Client: What does the starting design look like, and how does it sit?

Consultant: It is a nanobody against a YdhG-like domain-containing protein. Nothing here has been made or assayed: structures and binding effects alike are predictions.

Client: These are the sequences, numbered sequentially rather than by an antibody scheme.

Target: MVGKLDSLTFAKKINMRKENFFQPTTSMPTTVDEYLATLPGDVRDALEKLRRTIKSIVPGAEERIAYRIPIFRLERDLVGFSAQRNPQKRLCSFYTMSPPLVKAMKKDLQNYRVSGATIHFIPEKPLPAALVKKIVRARVKELSVKARKYKS

Starting nanobody: EVQLVESGGGLVQAGGFLRLSCELRGSTLDGYSMAWFRQAPGKEREFVAGMFLTTDYAEFVKGRFTISRDNAKSTVYLQMSSLKPEDTAIYFCARIDKSYDYRDPENVDYWGRGTQVTVSS

Backbone model:
Amino acid sequence: MVGKLDSLTFAKKINMRKENFFQPTTSMPTTVDEYLATLPGDVRDALEKLRRTIKSIVPGAEERIAYRIPIFRLERDLVGFSAQRNPQKRLCSFYTMSPPLVKAMKKDLQNYRVSGATIHFIPEKPLPAALVKKIVRARVKELSVKARKYKS
Amino acid sequence: EVQLVESGGGLVQAGGFLRLSCELRGSTLDGYSMAWFRQAPGKEREFVAGMFLTTDYAEFVKGRFTISRDNAKSTVYLQMSSLKPEDTAIYFCARIDKSYDYRDPENVDYWGRGTQVTVSS
């Protein structure tokens, strides 16, 4: 612990006590960075990895907080992610926002827990980057087809 | 404090329609998945429909039911059509934190009391 915590946990607790003393803990984060800062270090690291993988496919997408979660947006909402803050649960979610896509990828997703268009994971078993990229590329294609269909 | 209040159940003939409602009191729908489950006598409670950002349905629904929400009224609906006698059950509204699998009844944090749906031949 040479001026740093294992996984920065101790430094985070000190910062929480000093920096957040005057800010209500019930504040809703307004940016993705603020949202991630509310998470335990290992959960935050897993979601930052997911975030970077999504960015690698859609560097021009807007990052926003909507529905109380981080969302990537190209003209329309594309994908999102969240974490359970309960330390005992530690469940993370990747929101594909496309039930048809998840159905089409049933074989790719057979070893993952899925509810509707949402893929669940824990920080210790993150979604493989290749899987995330495949999903994001497919979502971009879906939105492109929809946009072309409604243009005159 | 948090309550789910179902309504809209009743007796209907096969092929008929019902609209179930579930009002969430003491909270907003924002940040939660909402689901409908059902339980017939002697059977386990089973998932019917759920939603957070998109909708999801059990296979037996086969396009006959539609889940929807009205955020301004903090209310979730189940529009049921082409009802069959095997749809007879108590229907329960459920709230689930968005990070949990809403198909799993063990992840439900609040259940409604249920509303009876009876479909006669």

Consultant: The binder's CDR2 rests against target Tyr67, Tyr95, Met97 and Pro99. CDR3 runs along the target strand carrying Ser82 and Ala83, reaching Gln84 and Arg113, while CDR1 touches target Arg68.

Client: What about mutating the binder's serine 99 to lysine? This CDR3 serine hydrogen-bonds to target Ser82 and the backbone of Ala83 and Gln84.

Consultant: That is predicted to be deleterious. No reliable pose emerges, perhaps because a long, positive side chain fits poorly near target Arg85.

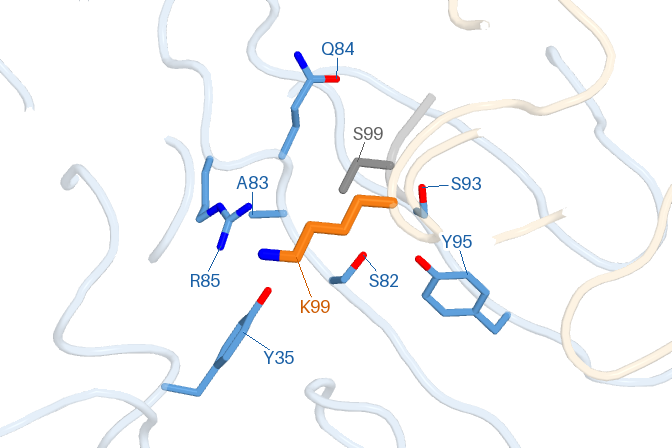
Serine 99 to lysine near target Ser82, Gln84 and Arg85, with the old side chain gray, the new one orange and target residues blue. The close-ups each come from a single predicted structure, whose polar contacts are dashed; the description keeps to bonds found in a majority of the models.

Client: And leucine 53 to lysine, in CDR2? The leucine lies against target Tyr67, Tyr95 and Met97.

Consultant: It is computed to be unfavorable, with no dependable placement. A charge probably suits this hydrophobic patch badly.

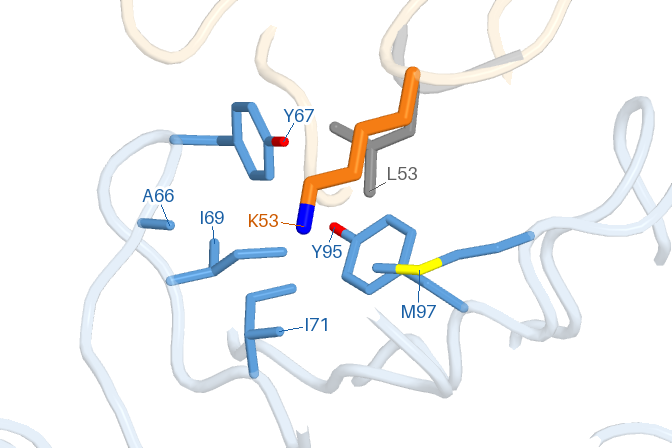
Leucine 53 to lysine beside target Tyr67, Tyr95 and Met97.

Client: Next door, phenylalanine 52 to tyrosine? The ring contacts target Tyr95.

Consultant: The prediction is neutral, so the starting design remains the incumbent, our best so far. In a shifted pose, tyrosine keeps that contact and hydrogen-bonds to target Tyr67's backbone, without evident benefit.

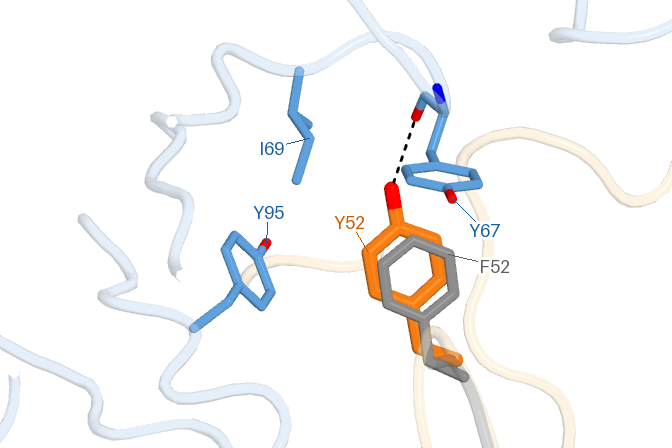
Phenylalanine 52 to tyrosine with target Tyr67 and Tyr95.

Client: Phenylalanine 52 to isoleucine, at that same Tyr95 contact?

Consultant: This one is predicted to be deleterious, and the pose becomes uncertain. Since tyrosine is tolerated, the aromatic ring seems to matter.

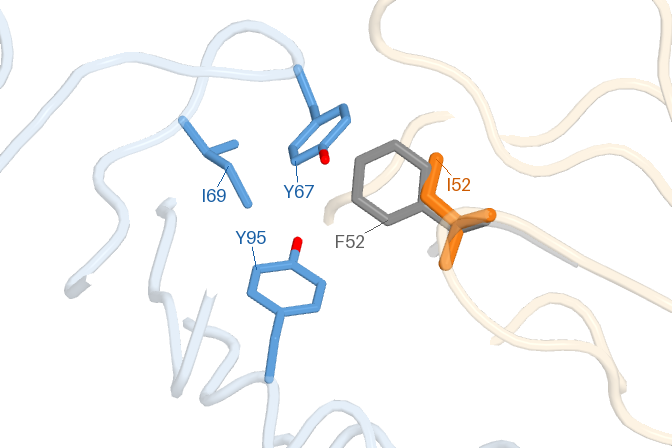
Phenylalanine 52 to isoleucine near target Ile69 and Tyr95.

Client: How about leucine 53 to aspartate, facing the target's tyrosines and Met97?

Consultant: Aspartate is computed to be unfavorable and yields no trustworthy pose. Apparently neither charge replaces leucine's nonpolar surface.

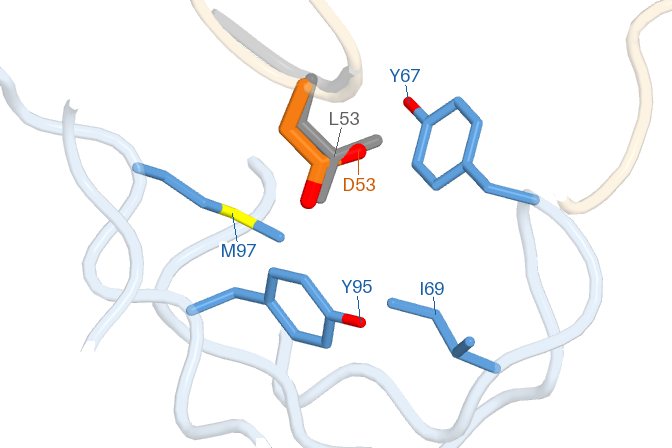
Leucine 53 to aspartate among target Tyr67, Tyr95 and Met97.

Client: In CDR3, aspartate 101 to serine? The aspartate forms a salt bridge with target Arg113.

Consultant: The mutation is predicted to be deleterious. The binder has no clear placement, suggesting that the charge pair helps anchor the loop.

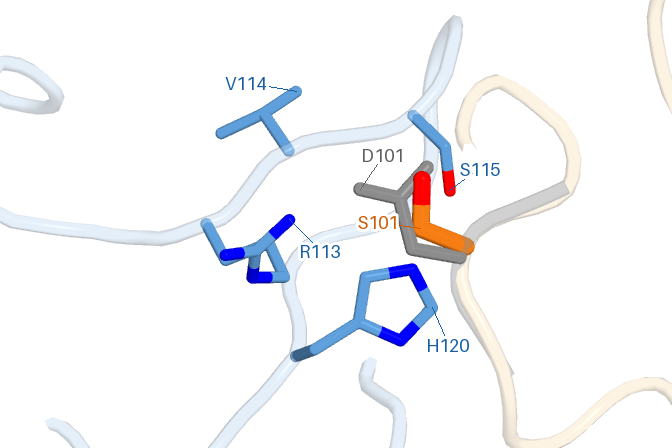
Aspartate 101 to serine near target Arg113 and His120.

Client: Aspartate 97 to proline? This CDR3 aspartate hydrogen-bonds to target Gln84.

Consultant: It is predicted to be beneficial, giving a new incumbent. The pose moves: proline meets target Lys18, and binder Asp104 pairs with target Arg113, although binder Ser99 and Tyr100 give up some contact. Proline may help shape the loop.

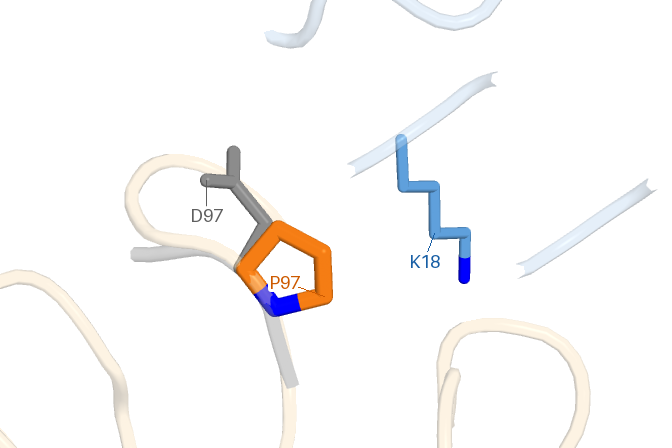
Aspartate 97 to proline beside target Lys18.

Client: On that design, leucine 53 to tryptophan, in the target patch around Tyr67 and Met97?

Consultant: That is computed to be strongly unfavorable, with no credible pose. Tryptophan is probably too bulky, so the site appears to select for size as well as hydrophobicity.

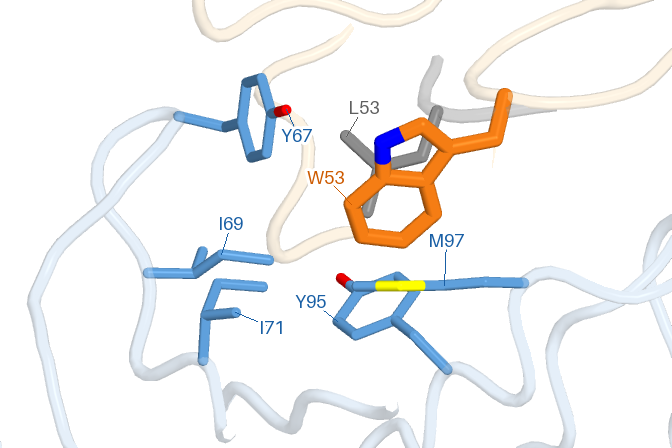
Leucine 53 to tryptophan among target Tyr67, Ile69, Tyr95 and Met97.

Client: Lysine 98 to tyrosine, in CDR3? The lysine leans on target Ile69.

Consultant: Tyrosine is computed to be favorable and is carried forward. The binder resettles with the ring against target Phe22, Met28 and Arg68, while binder Ser99 loses a hydrogen bond to Ser82. An uncharged ring plausibly suits those neighbors better than lysine does.

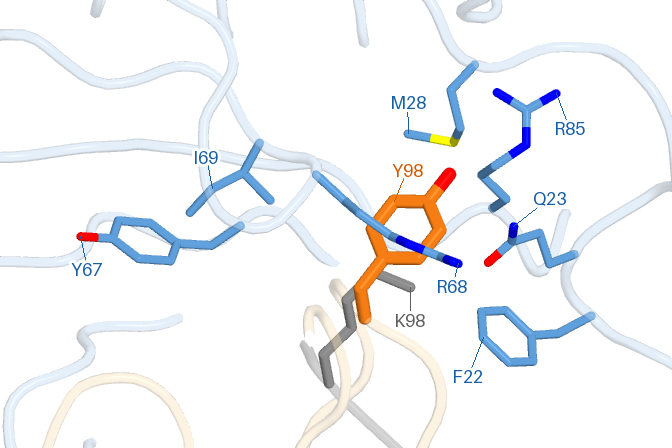
Lysine 98 to tyrosine with target Phe22, Met28, Arg68 and Ile69.

Client: Tyrosine 100 to glycine? This CDR3 tyrosine now contacts target Gln84 and hydrogen-bonds to Asn86's backbone.

Consultant: The mutation is predicted to be beneficial and joins the incumbent. Glycine only grazes Gln84, so its own contacts don't explain the gain. Removing the ring may let the loop settle: the pose shifts, and binder Tyr98 reaches target Pro24.

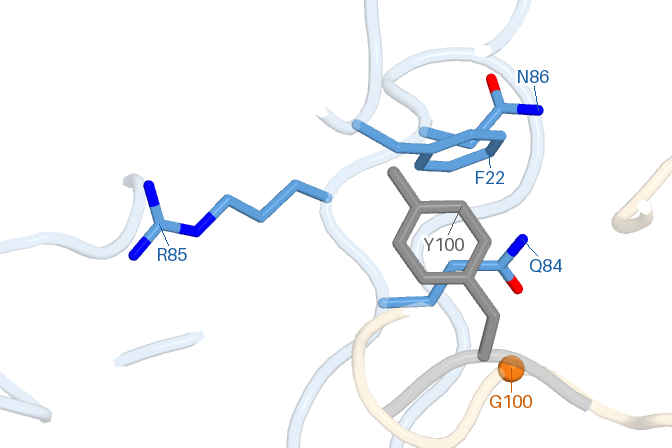
Tyrosine 100 to glycine near target Gln84 and Asn86.

Client: In CDR2, threonine 54 to serine? Threonine touches target Met97, Pro99 and Ala117.

Consultant: Serine is computed to be unfavorable. Only the Pro99 contact survives, so threonine's methyl group probably supplies useful packing.

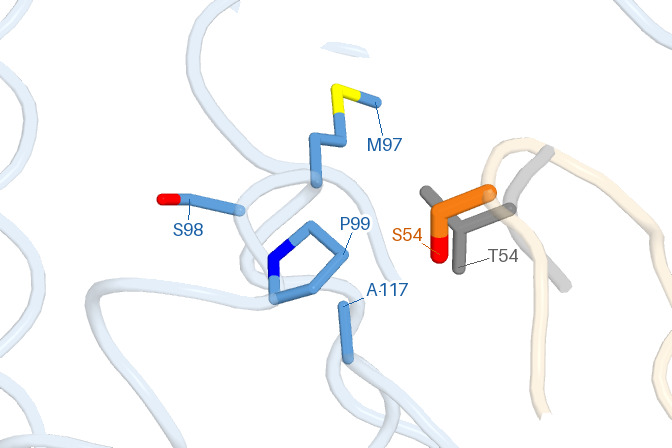
Threonine 54 to serine with target Met97, Pro99 and Ala117.

Client: Asparagine 107 to aspartate, in CDR3? The amide hydrogen-bonds to target Gln84.

Consultant: This design is predicted to be beneficial and takes over as incumbent. Aspartate forms a salt bridge with target Lys89, though binder Tyr98 leaves Pro24. Negative charge likely complements this basic region.

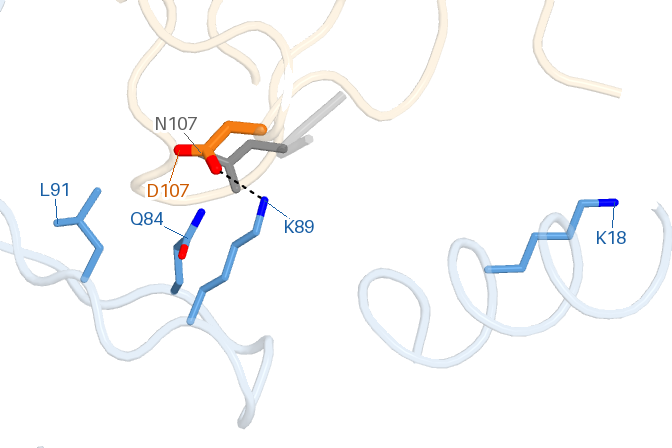
Asparagine 107 to aspartate near target Gln84 and Lys89.

Client: With that in place, threonine 54 to serine? Its target partners are still Met97, Pro99 and Ala117.

Consultant: Again it is predicted to be deleterious. Serine keeps just Pro99, and a shift costs binder Asp30 its salt bridge with target Arg68. New contacts elsewhere apparently don't compensate.

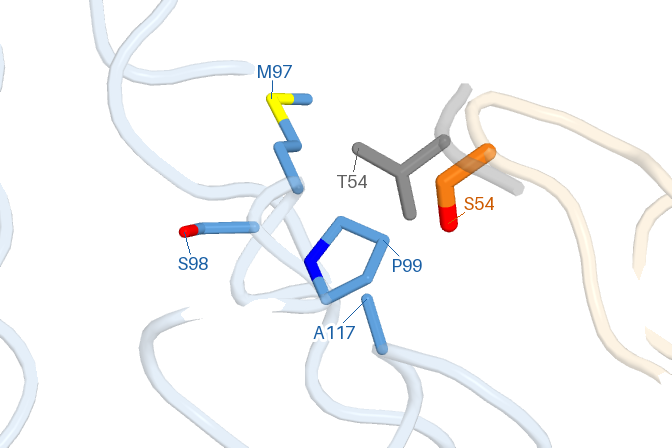
Threonine 54 to serine beside target Met97, Pro99 and Ala117.

Client: Serine 99 to aspartate? The serine currently hydrogen-bonds to target Ser82 and Ser93 and lies against Ala83 and Gln84.

Consultant: Aspartate is computed to be favorable, so the incumbent adopts it. In an adjusted pose, it contacts Gln84 and hydrogen-bonds to target Arg85's backbone, while binder Asp101 bonds to target His120. Given lysine's earlier result, a short acidic side chain seems to suit these basic surroundings.

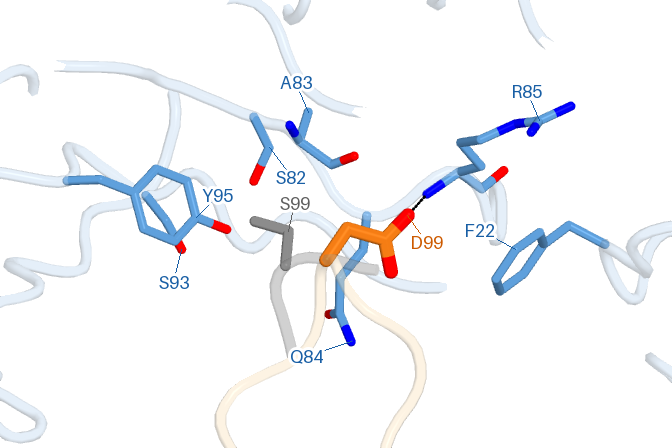
Serine 99 to aspartate with target Ser82, Gln84 and Arg85.

Client: What about taking proline 97 to aspartate, its original identity? Proline now rests on target Phe22.

Consultant: That is predicted to be neutral, and proline stays. Aspartate merely brushes target Gln84 and Asn86, and the neighboring residues swap contacts as the pose moves. Proline's earlier advantage may depend on the rest of the loop.

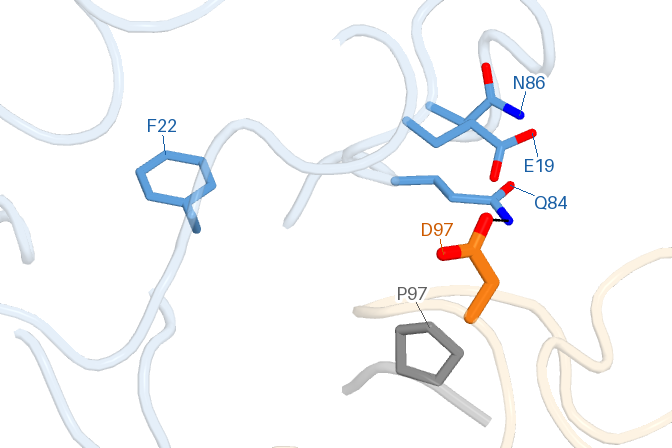
Proline 97 to aspartate near target Phe22, Gln84 and Asn86.

Client: And threonine 54 to serine on this incumbent, where it touches target Met97 and Pro99?

Consultant: Here too it is computed to be unfavorable. Met97 is lost in every background, which points to the missing methyl group.

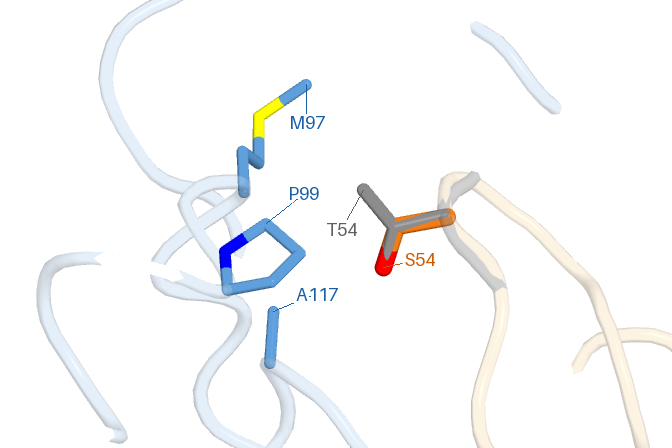
Threonine 54 to serine near target Met97 and Pro99.

Client: Aspartate 107 to glutamate? The aspartate hydrogen-bonds to target Gln84 and pairs with Lys89.

Consultant: Glutamate is predicted to be neutral, leaving the incumbent unchanged. With the pose shifted, it keeps the Gln84 bond but not the salt bridge, and binder Leu53 regains target Tyr95. The charge may matter more than that exact pairing.

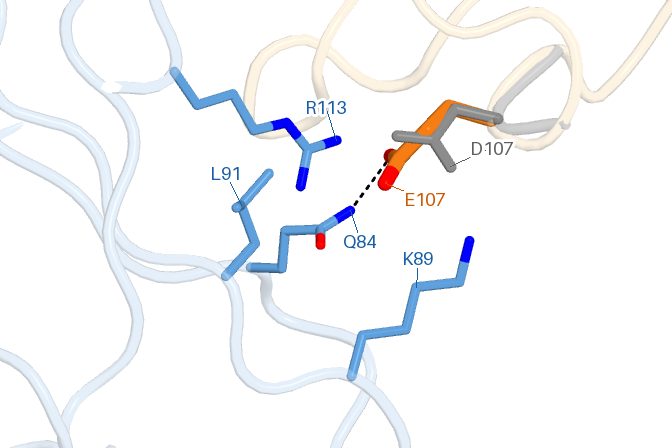
Aspartate 107 to glutamate with target Gln84 and Lys89.

Client: Which design comes out best overall?

Consultant: The one carrying Pro97, Tyr98, Asp99, Gly100 and Asp107, all in CDR3. It is predicted to be far better than the start, with a confidently modelled interface.

Its sequence: EVQLVESGGGLVQAGGFLRLSCELRGSTLDGYSMAWFRQAPGKEREFVAGMFLTTDYAEFVKGRFTISRDNAKSTVYLQMSSLKPEDTAIYFCARIPYDGDYRDPEDVDYWGRGTQVTVSS

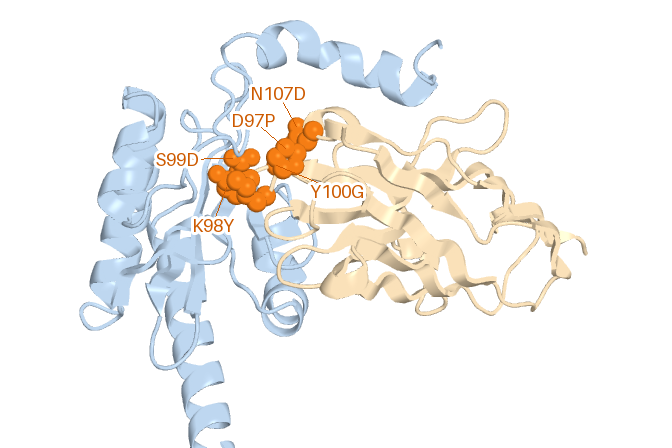
The final complex, with the target pale blue, the binder pale orange and side chains that differ from the start as orange spheres.

Client: So what does this target want from a binder?

Consultant: In CDR2, the predictions favor close nonpolar packing: an aromatic ring at 52 against target Tyr95, leucine at 53 against Tyr67 and Met97, and threonine at 54 against Met97 and Pro99.

In CDR3, they favor tyrosine at 98 against target Arg68 and Ile69, glycine at 100, and acidic side chains facing the target's basic and polar surface. Binder Asp99 sits by target Gln84 and Arg85, Asp101 and Asp104 pair with target Arg113, and either aspartate or glutamate serves at 107, near target Gln84 and Lys89. Position 97 accepts proline or aspartate in the finished loop.

They disfavor isoleucine at 52, charge or great bulk at 53, losing the methyl group at 54, lysine at 99, and trading the acid at 101 for serine.